The target is a bacterial RNA-binding S4 domain-containing protein, or possibly one domain of it: MTSHLFTLTNNNEFITLDTLLKLMRLVGSGGEAHAAIQEGIVLVNGAVELQKRKKVRAGDKVEFNGQHLIEVKA

The starting binder is a 117-residue nanobody: QLQLVESGGGLVQAGGSMRLSCAASGSVDVYISGWHRQAPGKQRELVAAITEGGGAADDSVKGRFTISRDNTKNTVYLQMNSLKVEDTAVYYCARLVRTSSGFWRYWGQGTQVTVSS

Folding the sequences together gives this model.
């Protein structure tokens, strides 16, 4: 499983899950991000996350399709 | 090979409850278990999914449907409460399995749930 680091920018307290997947280039569009989240293959902190616009904050870990782990940092 | 068998479907009155079961035969590296449904003329949609770290239900059924698992029986359940006519669909059990060539989604044959007013 490949590890990635995402650092929150512009004093943002969070990034939405769909945007994070797109910015990390794990999907090609917002629509693909939504489809992946709705397929139940995205985990936040080890649990299935189905909310497309889930607020992801520093300290959260996002797992995509069992192949990518994203650690979110401030 | 993984085989999935759904049970528990049928006819129920609106406001009623029903529990679906999905038993798996075979020993595989299951990553995510879930329930999907397909209403007539609509695309198949995820209803709920679960891992060892926890499960979630889609917003359309949140608060009414609960996914759970019994690892000793290799079985996943969907508890459906406060059923509505719009919940009428064929319900499919799914398992996302880790294999040497990637992830594969296995499906059951489906069980009909019909909610009457």
């Amino acid at each position: 499983m490949t590890s990635h680091l995402f650092t929150l920018t512009n004093n943002n307290e969070f990034i939405t899950l769909d945007t994070l997947l797109k910015l990390m280039r794990l999907v090609g569009s917002g629509g693909e991000a939504h489809a992946a989240i709705q397929e139940g293959i995205v985990l936040v902190n080890g649990a299935v996350e189905l909310q497309k616009r889930k607020k992801v904050r520093a300290g959260d870990k996002v797992e995509f399709n069992g192949q990518h782990l994203i650690e979110v940092k401030a | 090979q993984l085989q999935l068998v759904e049970s528990g479907g049928g006819l129920v009155q609106a406001g009623g409850s029903m529990r679906l079961s999905c038993a798996a035969s075979g020993s595989v590296d299951v990553y995510i278990s879930g329930w999907h449904r397909q209403a007539p003329g609509k695309q198949r949609e995820l209803v709920a999914a679960i891992t060892e770290g926890g499960g979630a239900a889609d917003d359309s059924v949140k608060g009414r449907f609960t996914i759970s698992r019994d690892n000793t029986k290799n079985t996943v359940y969907l508890q459906m409460n406060s059923l509505k006519v719009e919940d009428t669909a064929v319900y499919y059990c799914a398992r996302l399995v880790r294999t040497s060539s990637g992830f594969w989604r296995y499906w059951g044959q489906g069980t009909q749930v019909t909610v009457s007013s």

The site spans helix residues Q38 and E39 of the target, the strands and loops from G40 to Q51, and the stretch from E63 to Q67. The nanobody initially sets CDR2 against target L43, V48 and L50, while its Y31 (CDR1) and F103 (CDR3) meet around target N65 and G66. Numbering is sequential along each chain and follows no antibody scheme.

No experiments stand behind these structures or binding outcomes; all are predictions. Each variant is compared with the parent sequence, the best design so far, and only improvements carry forward.

## Variant 1: D58Y

Could D58Y in CDR2 weaken the interaction with the target?

Result: Yes, it is predicted to weaken it greatly. Binder D58 only grazes target Q38 and L50, and with tyrosine there the nanobody cannot be placed reliably. Such light contacts do not explain so large a loss.

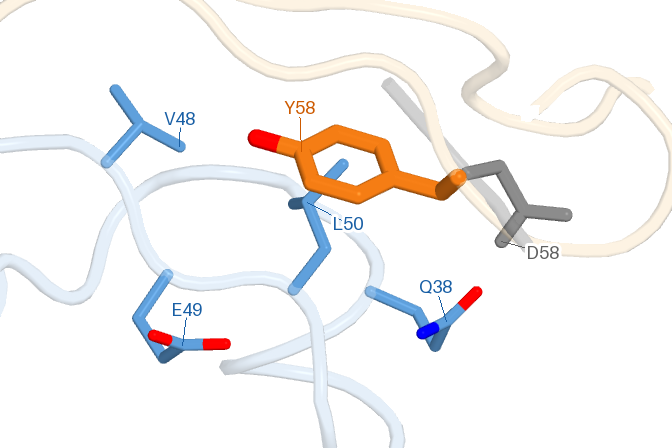
D58Y overlaid on the parent pose, with the old side chain gray, the new one orange and target Q38, V48, E49 and L50 blue. Dashes in these pictures mark polar contacts in a single prediction; the description keeps to bonds found in a majority of the models.

## Variant 2: F103L

Does F103L in CDR3 raise, lower or preserve binding?

Result: It sharply lowers predicted binding. Binder F103 rests against target N65, G66 and Q67, whereas the leucine variant has no dependable binding mode. Leucine is hydrophobic too, but that alone appears insufficient beside this polar stretch.

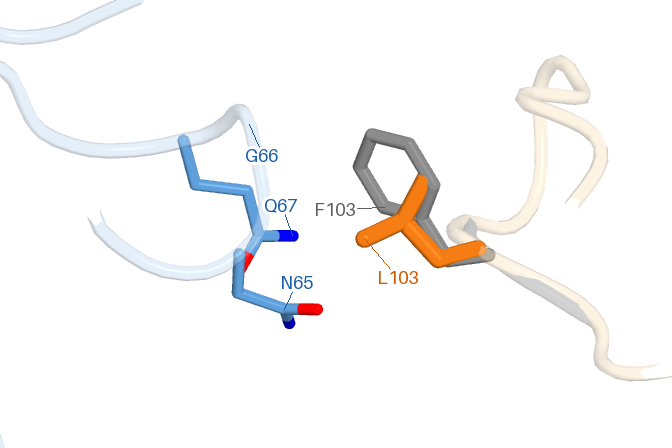
F103L overlaid on the parent pose, with target N65, G66 and Q67.

## Variant 3: A56P

Does A56P in CDR2 weaken or strengthen the association?

Result: It weakens the modelled association severely. Binder A56 puts its methyl group against target V48 and L50, a good hydrophobic match. Proline leaves the pose uncertain, perhaps because its ring crowds the contact or constrains the backbone.

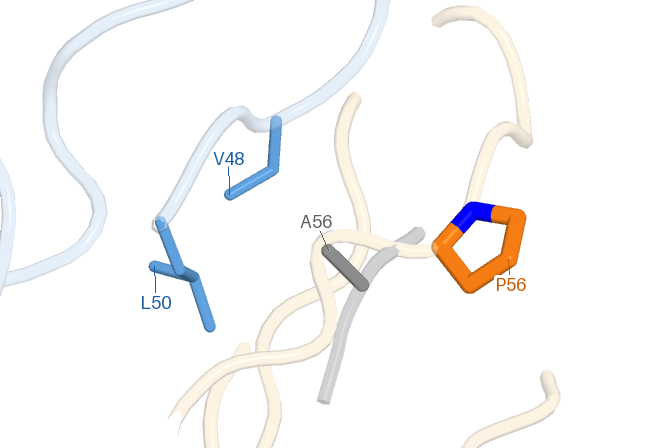
A56P overlaid on the parent pose, with target V48 and L50.

## Variant 4: G54A and R105Y

Will the target be bound less tightly after G54A in CDR2 and R105Y in CDR3?

Result: Yes, less tightly, according to the prediction. Binder G54 shares a backbone-to-backbone hydrogen bond with target V48, while binder R105 brushes target E39 and I41. The variant yields no trustworthy complex. The bond may need a backbone shape that suits glycine, but either substitution could be responsible.

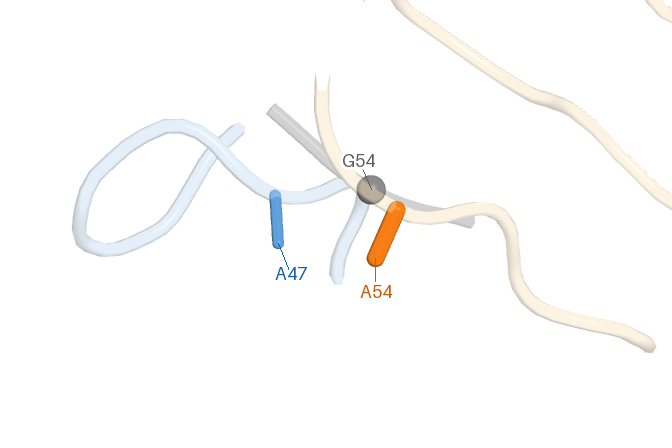
G54A beside target A47.

## Variant 5: T51Q

Could T51Q in CDR2 weaken the interaction?

Result: Yes, a weaker interaction is expected. Binder T51 lies against target L43 and hydrogen bonds to the backbone of target G46. With glutamine the placement becomes unclear; its longer, more flexible side chain may struggle to do both jobs.

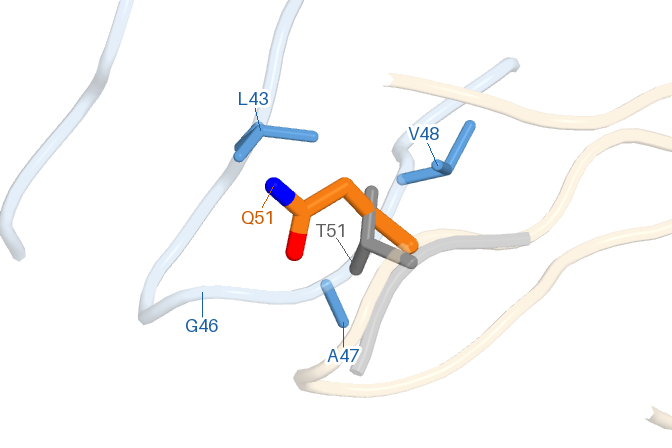
T51Q with target L43, G46, A47 and V48.

## Variant 6: T51Y

Does T51Y raise, lower or preserve binding?

Result: It lowers predicted binding. Tyrosine keeps a hydroxyl, but no reliable structure shows it keeping the contacts with target L43 and G46. Together with glutamine, it suggests that hydrogen-bonding ability is not enough without threonine's compact shape.

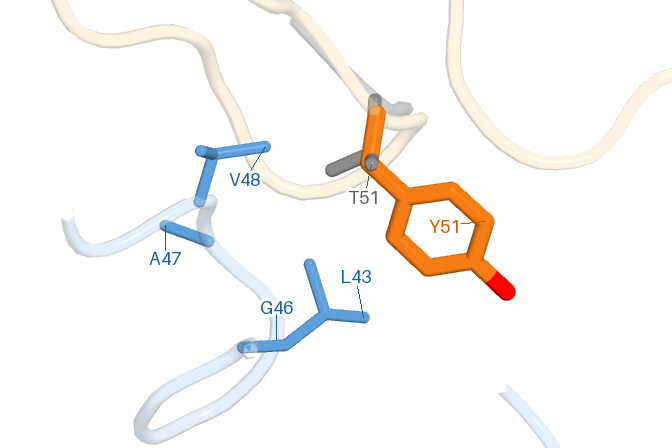
T51Y with target L43, G46, A47 and V48.

## Variant 7: A56Y

Does A56Y in CDR2 weaken or strengthen the association?

Result: It greatly weakens the computed association. Tyrosine offers target V48 and L50 more surface than alanine does, yet no convincing arrangement emerges. As with proline, a plausible reading is that this close contact has little spare room.

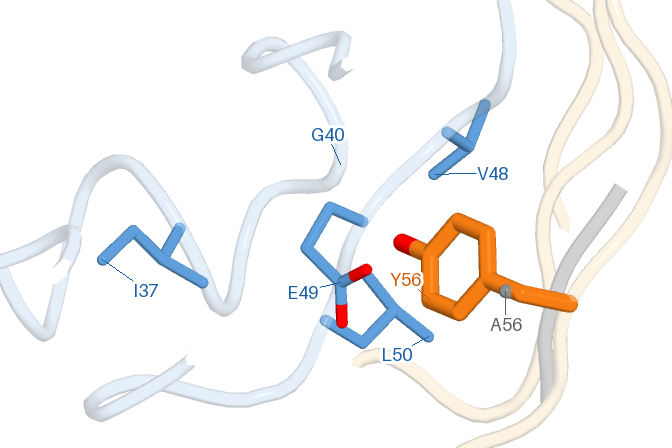
A56Y overlaid on the parent pose, with target I37, G40, V48, E49 and L50.

## Variant 8: A49I and D58S

Will the target be bound less tightly after A49I and D58S in CDR2?

Result: Yes, predicted binding is far weaker. Binder A49 sits against target V48, and binder D58 skims target Q38 and L50. The new contacts cannot be established. Isoleucine may crowd V48, though losing the aspartate could matter too.

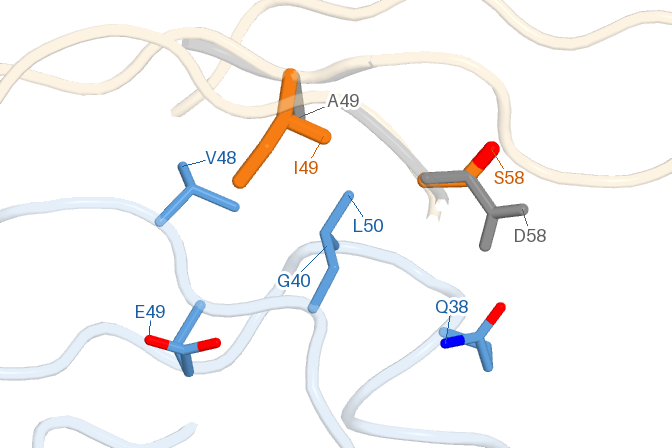
A49I and D58S overlaid on the parent pose, with target Q38, G40, V48, E49 and L50.

## Variant 9: I32S

Could I32S in CDR1 weaken the interaction?

Result: Unlikely; it is predicted to stay similar. Binder I32 leans on target I41, while serine finds no lasting partner. Binder Y31 loses its packing with target N65 and its bond to the G66 backbone, and binder G54 loses its bond to target V48. A new hydrogen bond from binder R98 to the target G66 backbone may partly compensate. The substitution is not kept.

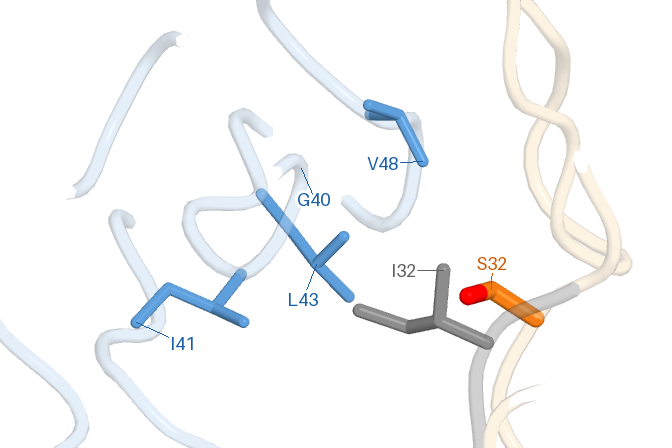
I32S with target G40, I41, L43 and V48.

## Variant 10: A57W

Does A57W in CDR2 raise, lower or preserve binding?

Result: It lowers predicted binding steeply. Binder A57 makes only glancing contact with target L50, and the tryptophan variant has no well-defined pose. The large ring might disturb the segment that holds neighboring binder A56 against the target.

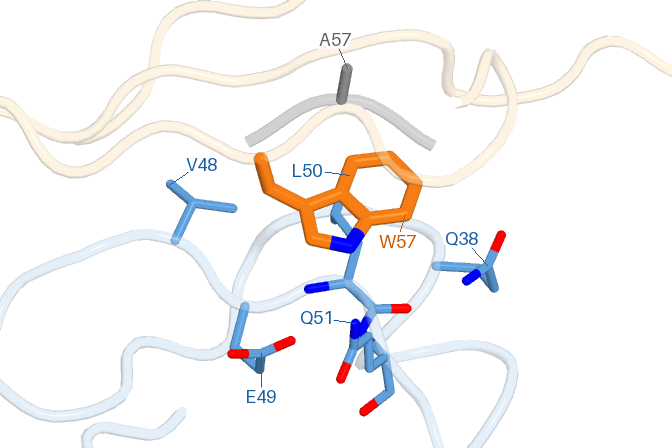
A57W overlaid on the parent pose, with target Q38, V48, E49, L50 and Q51.

## Variant 11: L96N and S101G

Do L96N and S101G in CDR3 weaken or strengthen the association?

Result: They strengthen the predicted association, and both join the parent sequence. Binder position 96 gives up a faint contact with target I41, while position 101, previously unengaged, now brushes target N65 and Q67. Binder W104 gains a hydrogen bond to the target E39 backbone.

There are costs: binder Y31 loses its packing with target N65 and its bond to the G66 backbone, and binder I32 loses its packing with target I41. CDR3 may be settling more favorably, but neither substitution can be credited alone.

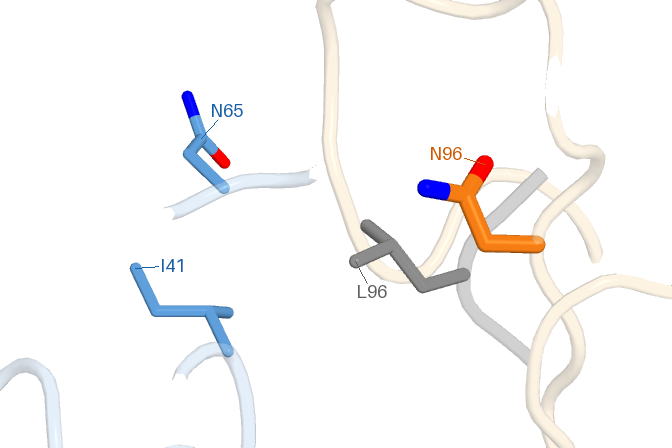
L96N with target I41 and N65.

## Variant 12: G54Y and R98K

Will the target be bound less tightly after G54Y in CDR2 and R98K in CDR3?

Result: Yes, far less tightly in the prediction. In this parent, binder G54 lightly meets target G46, A47 and V48, and binder R98 just reaches target G66. The variant's placement is unresolved. This again hints that position 54 prefers glycine, and again a second substitution clouds the inference.

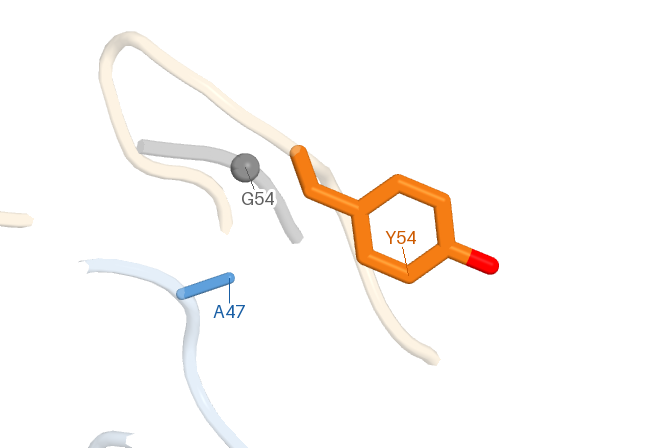
G54Y beside target A47.

## Variant 13: F103R

Could F103R in CDR3 weaken the interaction?

Result: Unlikely; it is predicted to strengthen it, and it carries forward. Binder F103 lies against target I41 and N65 in this parent. Arginine makes no persistent target contact, but binder G54 recovers its backbone bond with target V48, so the benefit may be indirect. A polar residue may suit this spot better than leucine, although leucine was tried in a different parent sequence.

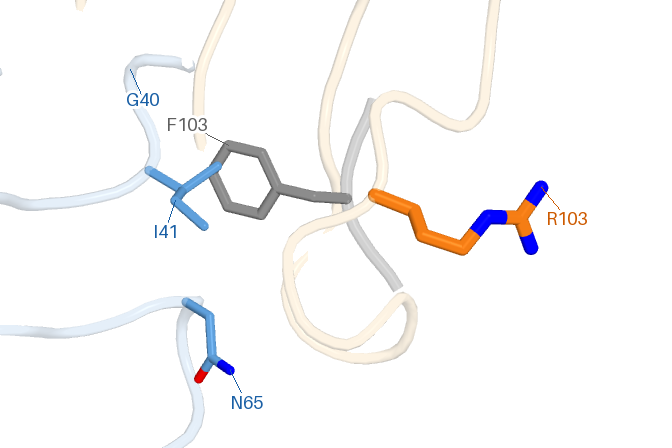
F103R with target G40, I41 and N65.

## Variant 14: A49V

Does A49V in CDR2 raise, lower or preserve binding?

Result: It drastically lowers predicted binding. Alanine fits against target V48, whereas valine leaves no credible docking arrangement. This time position 49 changes alone, which suggests that even modest branching is too much and supports crowding as an explanation for the A49I variant.

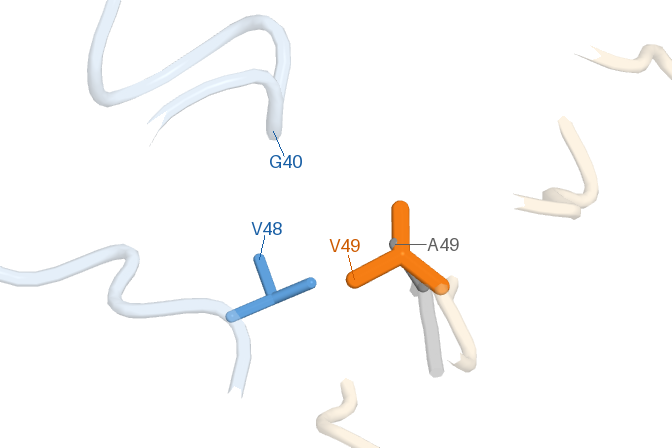
A49V with target G40 and V48.

## Variant 15: I32V

Does I32V in CDR1 weaken or strengthen the association?

Result: It strengthens the modelled association and enters the parent sequence. Binder I32, back against target I41 in the parent, becomes a valine in light contact with target G40, L43 and V48. Binder Y31 now nestles against target I41 and hydrogen bonds to the backbones of I41 and E63, giving up its earlier E63 bond. Valine may make room for Y31 while keeping a hydrophobic character that serine lacks.

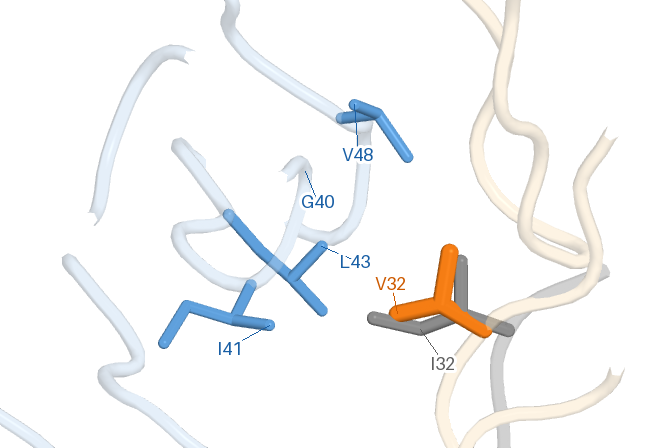
I32V with target G40, I41, L43 and V48.

## Variant 16: I50W

Will the target be bound less tightly after I50W in CDR2?

Result: Yes, much weaker binding is expected. Both side chains only graze target V48, and the losses appear elsewhere. Binder framework residue L46 no longer rests on target L50, and binder G54 loses its backbone bond with V48. The bulky ring probably shifts the surrounding binder surface.

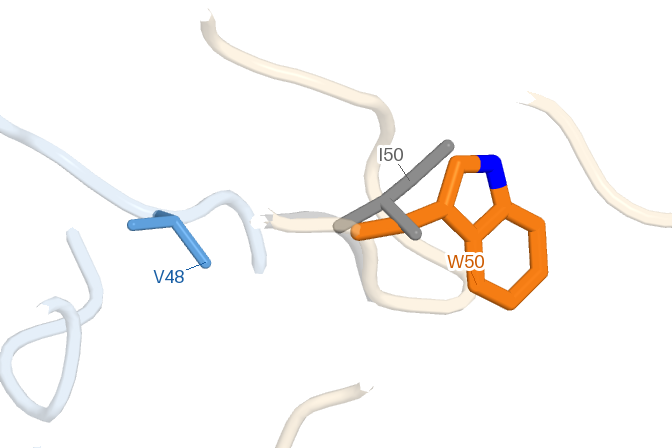
I50W beside target V48.

## Variant 17: G102R

Could G102R in CDR3 weaken the interaction?

Result: Yes, it is predicted to weaken it. Binder G102 skims target I41 and N65, and arginine keeps only the latter contact. Binder N96 gains a hydrogen bond to target N65, and binder R103 settles against target E39 with a salt bridge. These gains do not explain the decline; losing glycine's flexibility may strain the loop.

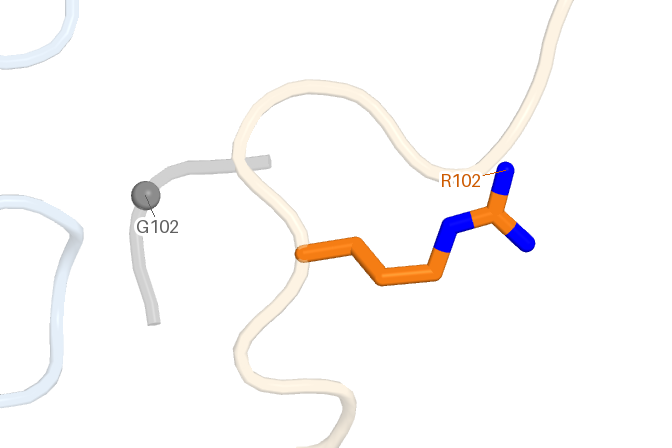
G102R, with the parent binder overlaid on the variant's pose and no target residue near enough to draw.

## Variant 18: G55F

Does G55F in CDR2 raise, lower or preserve binding?

Result: It lowers predicted binding. Binder G55 just reaches target V48, while phenylalanine has no stable target contact. Binder V32 gains packing against V48, but binder G54 loses its backbone bond to that residue. Glycine at 55 may help the loop take the shape this bond requires.

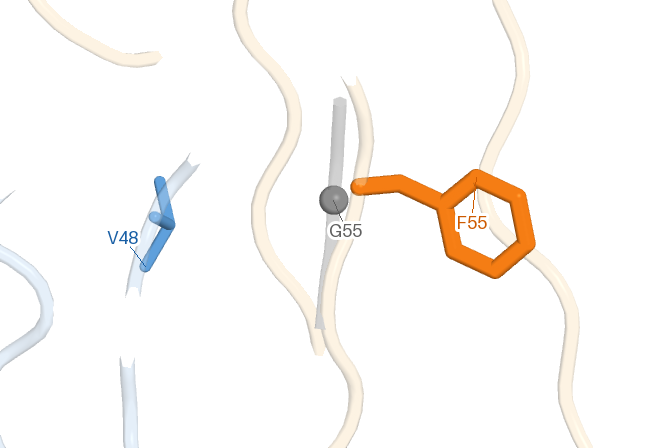
G55F beside target V48.

## What this target wants from a binder

The best design combines I32V, L96N, S101G and F103R: QLQLVESGGGLVQAGGSMRLSCAASGSVDVYVSGWHRQAPGKQRELVAAITEGGGAADDSVKGRFTISRDNTKNTVYLQMNSLKVEDTAVYYCARNVRTSGGRWRYWGQGTQVTVSS

It is predicted to bind far better than the starting nanobody, and its interface is modelled with confidence.

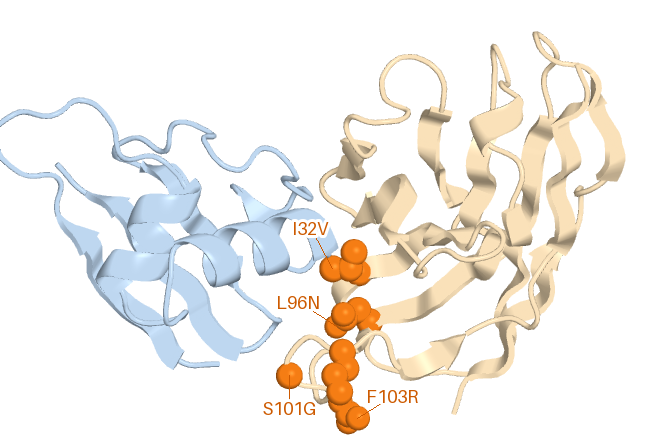
The whole final complex, with the target pale blue, the binder pale orange and side chains that differ from the start as orange spheres.

The predictions favor a compact CDR2 against the target's hydrophobic L43, V48 and L50. That means alanine at binder positions 49 and 56, and threonine at 51 to meet target L43 and bond to the G46 backbone. Glycine is favored at binder 55 and probably at 54, whose backbone bonds to target V48. From the binder framework, L46 lies against target E39 and L50, and D59 hydrogen bonds to target Q51.

In CDR1, the favored pairing is valine at 32 beside tyrosine at 31. Binder Y31, never itself varied, offers an aromatic ring and hydrogen bonding: it contacts target I41, L43, E63, N65 and G66, and bonds to the backbones of all but L43.

In CDR3, binder R98 supplies a positive charge for a salt bridge with target E63, and its backbone bonds to target Q67. Binder W104 bonds to the target E39 backbone. The predictions also favor the binder's N96 and G101 as a pair, G102, and R103 in that setting, perhaps for their effects on loop shape.

The main thing to avoid is added bulk in CDR2, where every variant with an enlarged side chain is predicted to bind less well. Extra contacts alone are no guarantee either, as G102R shows.